Target, a phage-related protein from the Pseudomonas syringae group: MSPYKISGTTVVSFSGGRTSAYMLRQVLDANDDLDDLIVTFANTGKEHPATLDFVNECARRWQVLIVWLEYRDDDLGFAIVTYETASRDGEPFEALIRKRSYLPNTVTVLHH

Starting antibody Fv: VH: QVQLQQSGADLVRPGASVKLSCTASGFPKKRFNLHWVKQRPEQGLEWIGRIDIGDGETKYAPKFQDKATLTADTSSNTAYLQLSSLTSEDTAVYYCGRGILDASWGQGTTLTVSS VL: DIVMTQSQKLMSTSVGDRVSITCKASQILPPLYAWYQQKPGQSPKPLIYLAIYRHTGVPDRFTGSGSGTDFTLTINNVQSDDLADYFCLQQKQTPWTFGAGTKLELK

Computed backbone of the complex, before any changes:
């Protein structure tokens, strides 16, 4: 049984790095039905521009939806953005540092 | 393009059982989840459960755990919703559907439970 | 169970208006929300998935927004074809739960 096979709603945190891209590719290859796969990218606003471009390119090339999240220092905790509206000025990171907490930096374990 | 075709309307008596069907076509995959939803005019939409067509694995809403049984026939890509011990509360339109990214829905099956 | 509350049951509008339909979740959720449109005698039609993404064929005058507990479907330049019931849905945990709906009708 592939360790990348999913069951039920599964959230995969994609960092835009090489290791997370390999993991995401393995999940995509191991599952016939991706309807329950939710891929997220937590944007700090301080990422290298090439990282944002790479995340967007993975979404396009692999035809997978990647949900862009940014931390917000408010009651809601974070917001959904797009590649085009994603922060590039570091404000999500600065808001997190002021709160003295981090967005959950989780790779979702595939046990549900 | 996935299409979901549901069985036709049914009129049944209280106390009976009924089995509603949902057939998927245009779907290239061997395994996929189908969801079932109940709609009554004044009670809104209620999720019944889901079934994986490929391996028959199920998940039920607690409210429907003793009312509904989900089964599947992999060879015909058909899911079934069986409802037991029917009462007037089971009179509703029942939908099958896909889930999050592919939100295709069937046309619905009207079930009427009446003496 | 996660309760999805649509506080306005009925909204009256005119063609060309901008309308916002709100939905509130009983707890903070990741963006696993959907919006559905339903006309009498028809099955629910998907409009928005994952809070902000339009399904194929949905006009761009339909916009999803919000996060956490507060979610909004905005319809710009309302057309007569948009007069329907609108439901929100959370898909974060089972059982999936729907809002009670908001009916949009013409003044």
């Amino acid at each position: 049984m592939s360790p990348y096979k999913i069951s039920g709603t599964t959230v995969v945190s994609f960092s835009g790095g090489r290791t997370s891209a390999y993991m995401l590719r393995q999940v995509l290859d191991a599952n016939d039905d991706l309807d329950d796969l939710i891929v997220t990218f937590a944007n700090t606003g301080k990422e290298h521009p090439a990282t944002l471009d790479f995340v967007n390119e993975c979404a396009r090339r692999w035809q997978v939806l990647i949900v862009w999240l940014e931390y917000r220092d408010d009651d809601l905790g974070f917001a959904i953005v797009t590649y085009e509206t994603a922060s590039r000025d570091g404000e999500p990171f600065e808001a997190l540092i002021r709160k003295r907490s981090y967005l959950p930096n989780t790779v979702t374990v595939l046990h549900h | 393009q996935v299409q979901l075709q549901q069985s036709g309307a049914d009129l049944v008596r209280p106390g009976a059982s009924v089995k509603l069907s949902c057939t998927a076509s245009g779907f290239p995959k061997k395994r996929f989840n189908l969801h079932w939803v109940k709609q009554r005019p004044e009670q809104g939409l209620e999720w019944i459960g889901r079934i994986d067509i490929g391996d028959g694995e199920t998940k039920y809403a607690p409210k429907f755990q003793d009312k509904a049984t989900l089964t599947a026939d992999t060879s015909s890509n058909t899911a079934y919703l069986q409802l037991s011990s029917l009462t007037s509360e089971d009179t509703a339109v029942y939908y099958c559907g896909r889930g999050i990214l592919d939100a295709s829905w069937g046309q619905g099956t009207t079930l009427t439970v009446s003496s | 169970d996660i309760v999805m509350t649509q506080s306005q049951k009925l909204m009256s509008t005119s063609v060309g208006d901008r309308v916002s339909i709100t939905c509130k979740a009983s707890q903070i959720l990741p963006p696993l929300y959907a919006w559905y449109q339903q006309k009498p005698g028809q099955s629910p039609k998907p409009l928005i998935y994952l809070a902000i993404y339009r399904h194929t064929g949905v006009p761009d005058r339909f916009t999803g927004s919000g996060s956490g507990t507060d979610f909004t479907l905005t319809i710009n330049n309302v057309q007569s074809d948009d007069l329907a019931d609108y439901f929100c849905l959370q898909q974060k945990q089972t059982p999936w739960t729907f809002g009670a709906g908001t009916k949009l009708e013409l003044k």

The site has a polar side and a hydrophobic side. At the start, the heavy chain meets an acidic loop carrying D32, D33, D35 and D36, while the light chain lies against I38, L65, L69 and I80. Binder residues take the prefix H: (heavy) or L: (light), numbered sequentially along each chain, and target residues have no prefix. All structures and binding effects here are computed, and none is measured. The baseline is the best design so far, and each variant is built on it and compared with it.

Variant 1 changes D to S at position H:102, P to H at L:30 and T to Y at L:94. Predicted affinity increases. In CDR-H3, H:S102 hydrogen-bonds to D35 through its side chain, where the aspartate used its backbone, and removes a negative charge from beside the acidic loop. L:H30 rests on F78 and I80, whereas the proline only grazed F78, and L:Y94 reaches G8. Any of these could contribute, and all three enter the baseline.

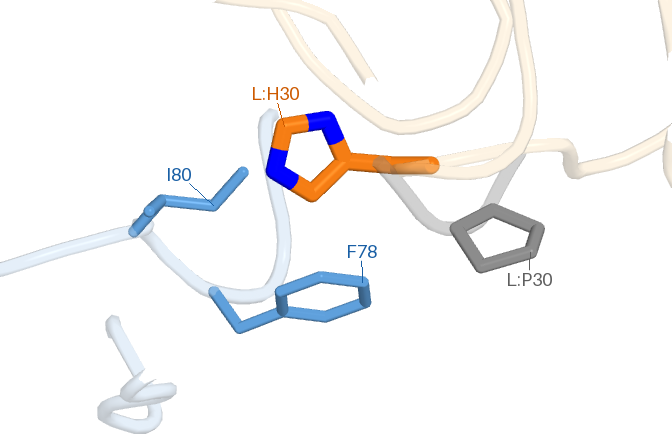
P to H at L:30 beside F78 and I80, with the old side chain gray, the new one orange and target residues blue. In every panel, a dashed line is a polar contact in that particular model; the description keeps to bonds found in a majority of the models.

In variant 2, when you put L to K at position H:101 into the binder, predicted affinity rises. The leucine lay against D35 and bonded to it through the backbone. Lysine still does both, and adds hydrogen bonds to the backbone of L34 and L37. A long side chain ending in a positive hydrogen-bond donor plausibly suits the carbonyls of this acidic stretch. The change is carried forward.

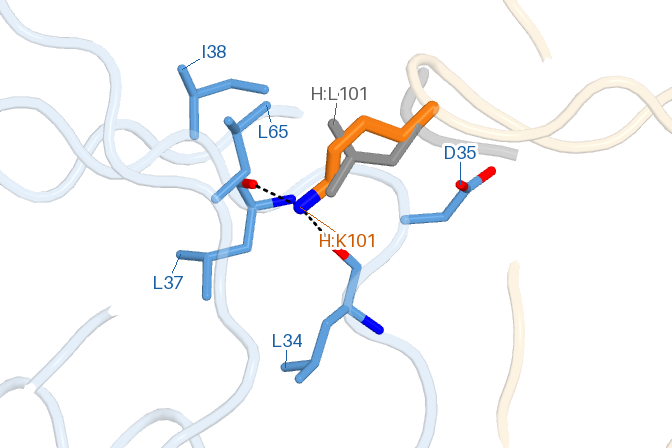
L to K at H:101, with L34, D35, L37, I38 and L65.

The computed outcome of variant 3, D to L at position H:52, is a gain in binding. This CDR-H2 aspartate had no lasting contact, while leucine sits against S7. Nearby, H:K30 picks up a backbone hydrogen bond to D32, and H:R31 engages K5 and the backbone of I6. Replacing an unpaired charge with a nonpolar surface may help the heavy chain settle against the target's N-terminal loop. H:L52 joins the baseline.

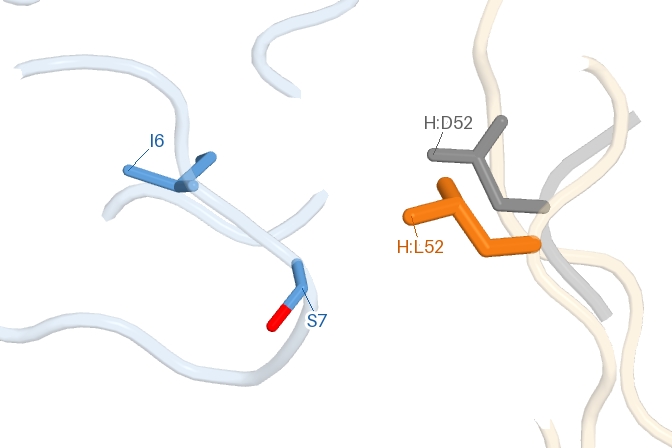
D to L at H:52, with I6 and S7.

Flagging variant 4, E to Y at position H:57: predicted binding is probably indistinguishable from the baseline. Glutamate hydrogen-bonds to S7, and tyrosine only brushes it. That bond appears to be worth little, and the baseline keeps H:E57.

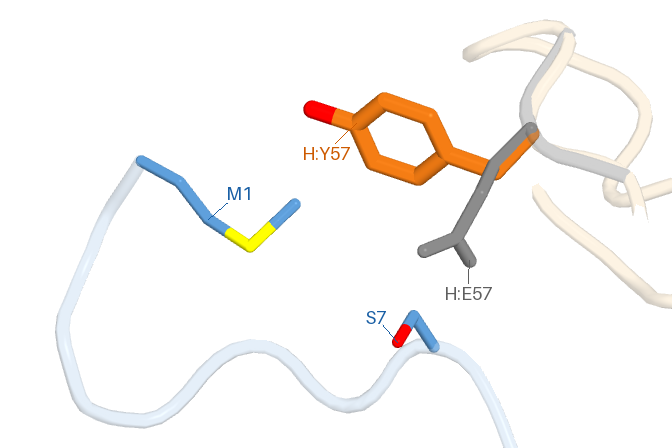
E to Y at H:57, with M1 and S7.

The modelled effect of variant 5, L to Y at position L:50, is neutral. Tyrosine preserves the CDR-L2 contact with I38 and adds a hydrogen bond to the L37 backbone. Elsewhere, H:R98 gains a salt bridge with D35, but H:G99 loses its bond to D35 and H:I100 leaves T9. The gains and losses may cancel, and the leucine stays.

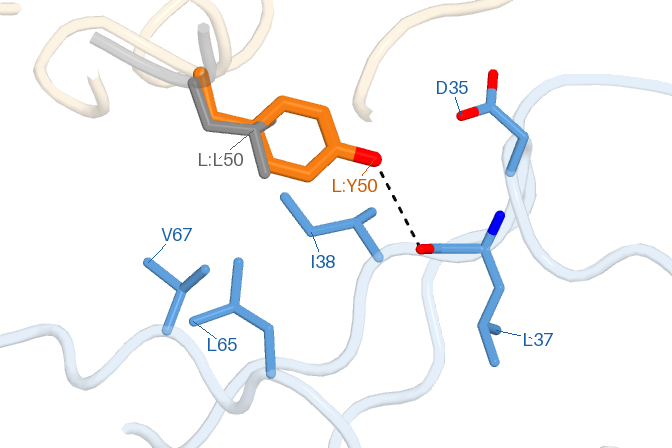
L to Y at L:50, with D35, L37, I38, L65 and V67.

Variant 6 changes I to V at position L:52, and predicted affinity is maintained. Both branched side chains lie against I80, so the extra carbon of isoleucine seems unnecessary for this contact. The baseline is unchanged.

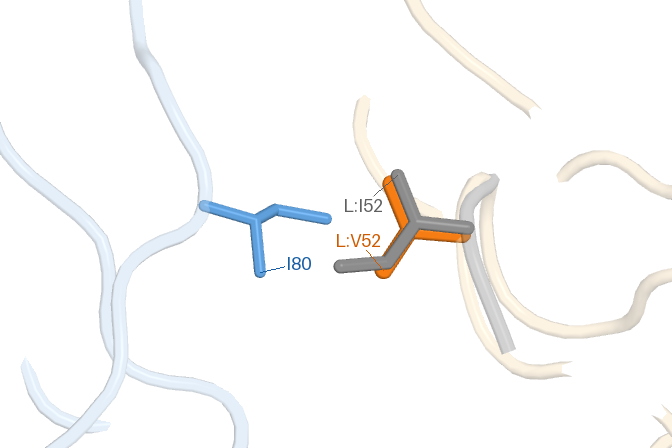
I to V at L:52, next to I80.

Variant 7 combines K to Y at position H:30, S to L at H:102 and L to F at L:32. With these in the binder, predicted affinity falls sharply. In the baseline, H:K30 and H:S102 bond through their backbones to D32 and D35, and L:L32 sits on I38. The variant cannot be placed on the target with confidence, so its contacts are unknown and no single change can be blamed. It is dropped.

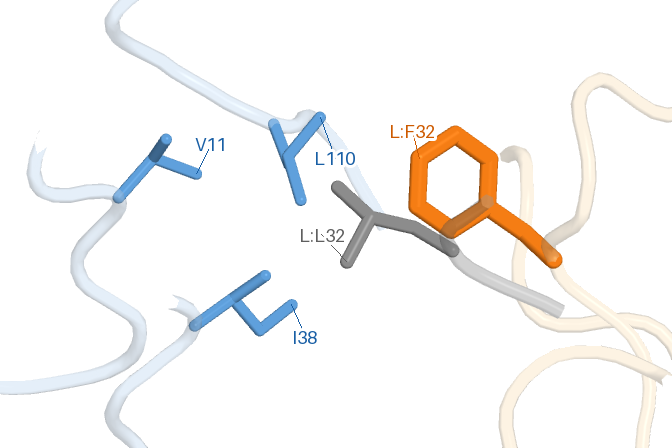
L to F at L:32, with V11, I38 and L110.

The predicted outcome of variant 8, Y to Q at position L:94, is no real change in binding. By now this CDR-L3 tyrosine only skims G8 and T9, and glutamine makes no persistent contact. The ring seems to contribute little, though it remains in the baseline.

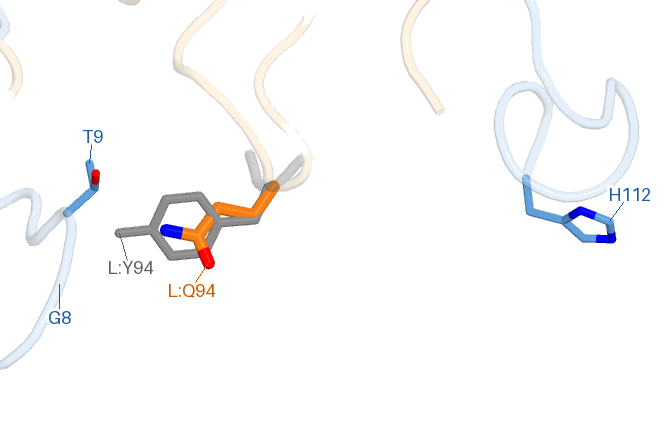
Y to Q at L:94, with G8, T9 and H112.

Flagging variant 9, with K to I at position H:29, I to P at H:53 and H to I at L:30: predicted binding is probably looser than the baseline. H:K29 lay along D32 and D33 and bonded to the D32 backbone, and isoleucine loses all of this. L:I30 covers F78, A79 and I80 but gives up the histidine's bond to the F78 backbone. Neither residue at H:53 contacts the target, although proline could reshape CDR-H2. Bonds from H:K30, H:R31 and H:N33 also vanish, suggesting a weakened CDR-H1 grip. None of the changes is kept.

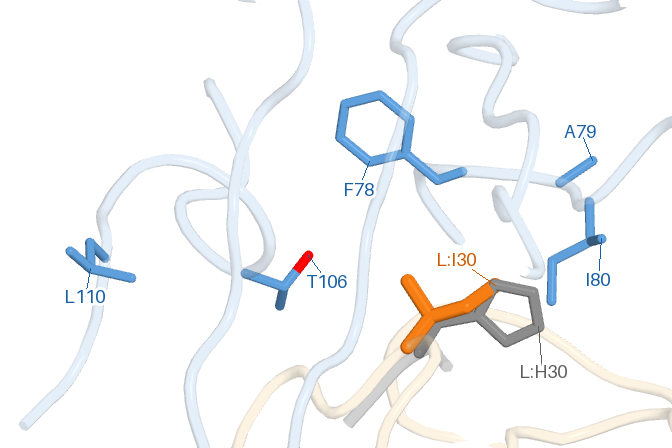
H to I at L:30, with F78, A79, I80, T106 and L110.

The computed effect of variant 10, D to E at position H:55, is neutral. Either acid makes only glancing contact with M1, so the longer reach seems to find nothing useful at this edge. H:D55 stays.

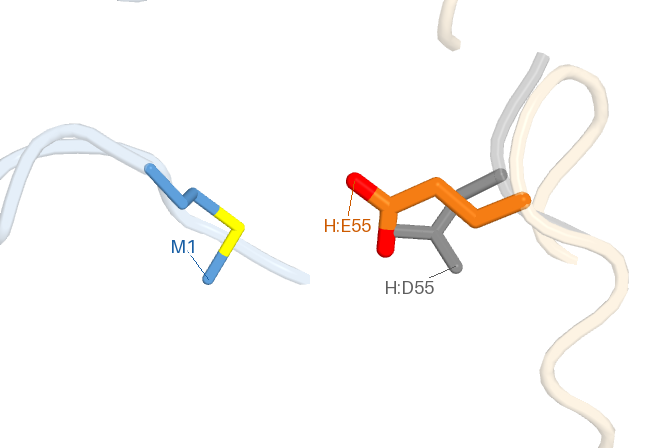
D to E at H:55, near M1.

Variant 11 changes Y to N at position L:94, and predicted affinity is maintained. Asparagine gives up the faint contact with G8 and T9, as glutamine did. This again suggests that the baseline depends little on the tyrosine, which is retained.

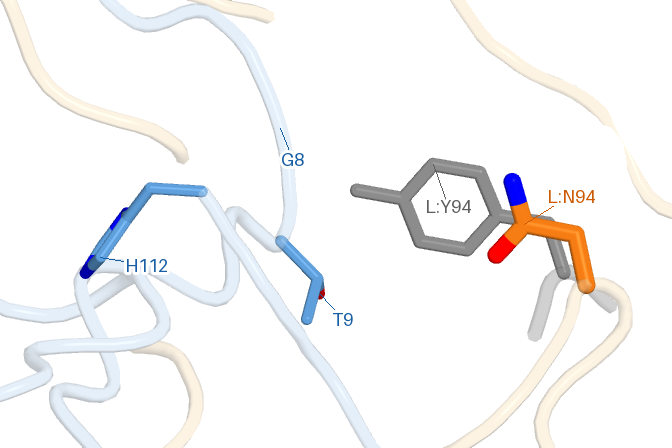
Y to N at L:94, with G8, T9 and H112.

In variant 12, when you put Y to D at position L:49 into the binder, predicted affinity falls. This framework tyrosine only grazes L65, and aspartate has no stable contact. The larger shifts are in the heavy chain, where H:K30 lets go of D32, H:F32 leaves D33, and the H:R98 salt bridge moves from D33 to D35. The tyrosine may support the neighboring loops, or the added negative charge may be unwelcome near an acidic site. The change is discarded.

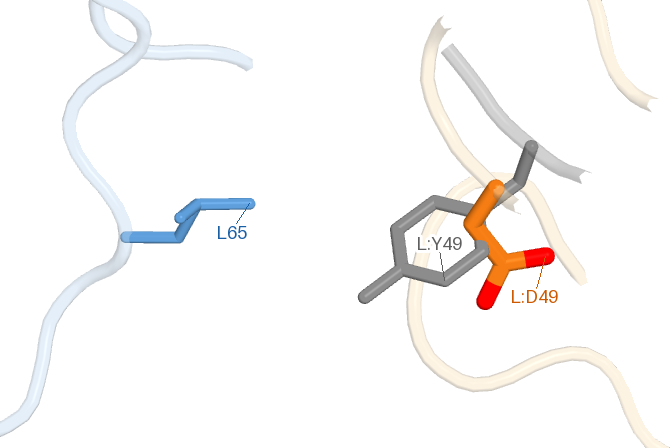
Y to D at L:49, near L65.

Variant 13 changes R to S at position H:31, L to A at L:29 and L to F at L:32. The predicted outcome is a large loss of binding. H:R31 engaged K5 and I6, despite sharing a positive charge with K5, whereas serine contacts D32 and D33. H:N33 and H:R50 also lose their bonds to the S7 backbone, so the heavy chain seems to slip off the N-terminal loop. L:29 makes no contact in either form, and L:F32 adds V11 to its contact with I38. That phenylalanine also appears in variant 7, which makes it suspect, but it is never tested alone. The baseline stands.

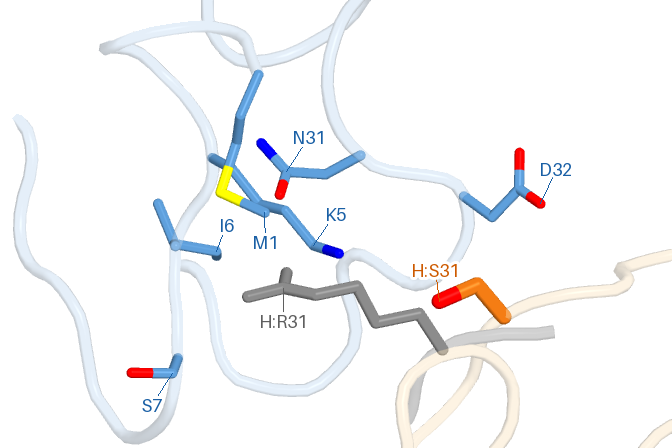
R to S at H:31, with M1, K5, I6, S7, N31 and D32.

Flagging variant 14, with N to D at position H:33, E to L at H:57 and R to M at H:98: modelled binding is probably looser than the baseline. H:N33 bonded to D36 and the S7 backbone. Aspartate bonds to the D36 backbone, but brings its charge close to that acid. H:M98 forfeits the salt bridge with D33 and hardly reaches D35, and H:L57 loses the bond to S7. A more negative binder facing the acidic loop is a likely explanation, though the changes are not separated. All are set aside.

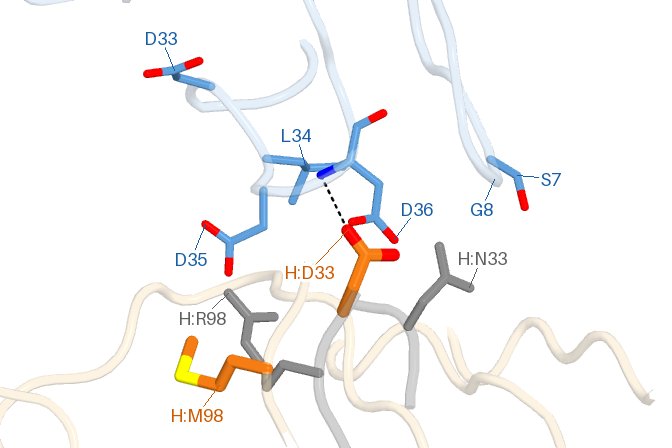
N to D at H:33 and R to M at H:98, with S7, G8, D33, L34, D35 and D36.

The predicted effect of variant 15, S to I at position H:102, is neutral. In this baseline the serine bonds to D35 through its backbone, which isoleucine does equally. The hydroxyl therefore seems dispensable, but H:S102 stays.

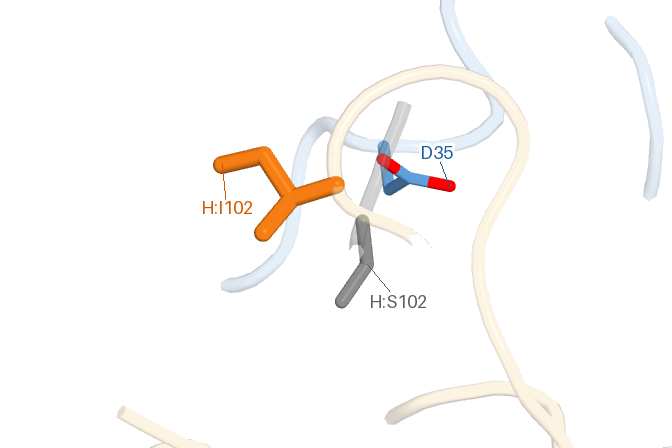
S to I at H:102, beside D35.

Variant 16 changes F to Q at position H:32, H to I at L:30 and P to I at L:31. Predicted affinity is maintained. Glutamine lies against D33 as phenylalanine did. L:I30 loses the bond to the F78 backbone but contacts L69 and F78, while L:I31 keeps the proline's contact with V67 and takes over I80. The hydrophobic patch stays covered, which may explain the tolerance. The baseline is unchanged.

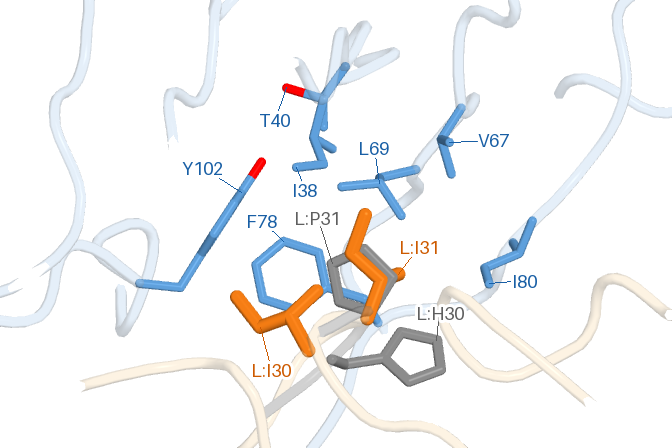
H to I at L:30 and P to I at L:31, with I38, T40, V67, L69, F78, I80 and Y102.

In variant 17, when you put Y to P at position L:53 into the binder, predicted affinity falls. The tyrosine ring rests on L65, which proline scarcely reaches, and L:H30 also loses contact with I80. Lost hydrophobic cover probably matters, and proline may distort CDR-L2 as well. L:Y53 is kept.

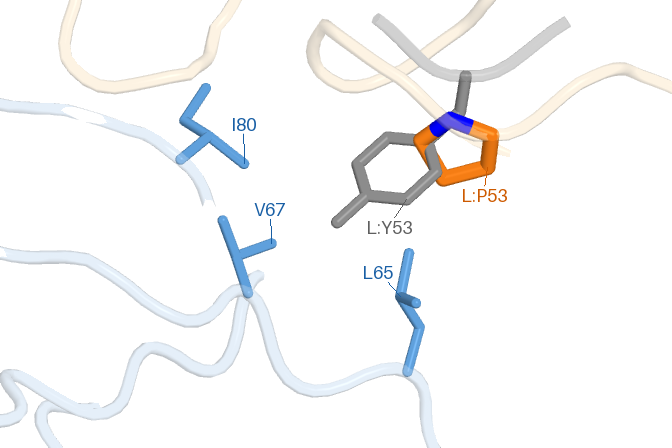
Y to P at L:53, with L65, V67 and I80.

Variant 18 changes K to Y at position H:29, R to H at H:98 and L to Y at L:29. The computed outcome is no real change in binding. H:Y29 loses the lysine's hydrogen bond but still lies on D32 and D33. H:H98 replaces the salt bridge to D33 with a hydrogen bond and stays against D35. L:Y29 comes just within reach of F78, while L:H30 stops packing on F78 and I80 and L:P31 picks up I80. Continued contact with the acidic loop may be enough here. The variant is not adopted.

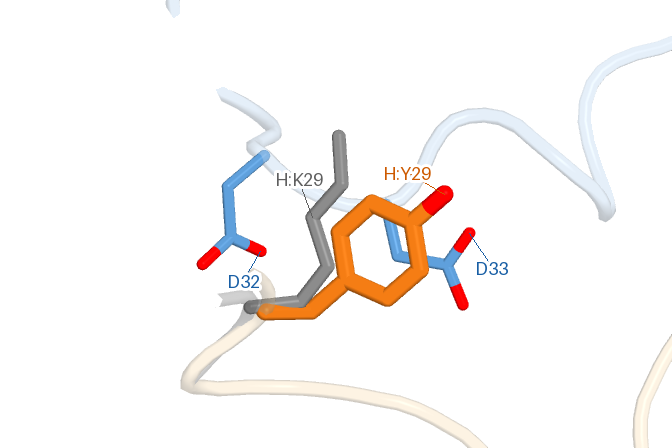
K to Y at H:29, with D32 and D33.

The best design overall is variant 3, carrying H:L52, H:K101, H:S102, L:H30 and L:Y94. It is predicted to bind far better than the start, with a confidently modelled interface.

Final design: VH: QVQLQQSGADLVRPGASVKLSCTASGFPKKRFNLHWVKQRPEQGLEWIGRILIGDGETKYAPKFQDKATLTADTSSNTAYLQLSSLTSEDTAVYYCGRGIKSASWGQGTTLTVSS VL: DIVMTQSQKLMSTSVGDRVSITCKASQILHPLYAWYQQKPGQSPKPLIYLAIYRHTGVPDRFTGSGSGTDFTLTINNVQSDDLADYFCLQQKQYPWTFGAGTKLELK

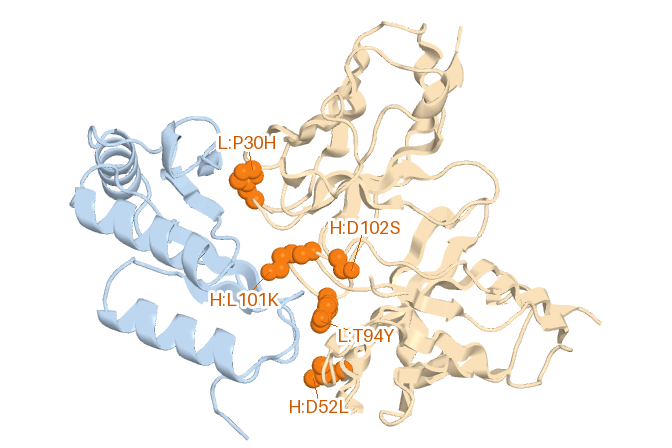
The final complex, with the target pale blue, the binder pale orange and the side chains that differ from the start as orange spheres.

Against the acidic loop from D32 to D36, the predictions favor hydrogen-bond donors and positive charge. The clearest case is lysine at H:101, which reaches the backbone of L34 and L37 while the CDR-H3 backbone holds D35. H:29 and H:98 appear to need side chains that stay in contact with this loop, though not necessarily charged ones. At the N-terminal loop, the predictions favor leucine over aspartate at H:52, in a design where H:R31, H:N33 and H:R50 hold the stretch from K5 to S7.

On the hydrophobic side, they favor keeping I38, L65, V67, F78 and I80 covered, with leucine at L:32, tyrosine at L:53, and histidine or a nonpolar residue at L:30. The substitutions tried singly at H:55, H:57, H:102, L:50, L:52 and L:94 make little predicted difference. The predictions argue against aspartate at L:49 and proline at L:53. More tentatively, since these changes come only in combinations, they disfavor added negative charge facing the acidic loop, serine at H:31 and phenylalanine at L:32.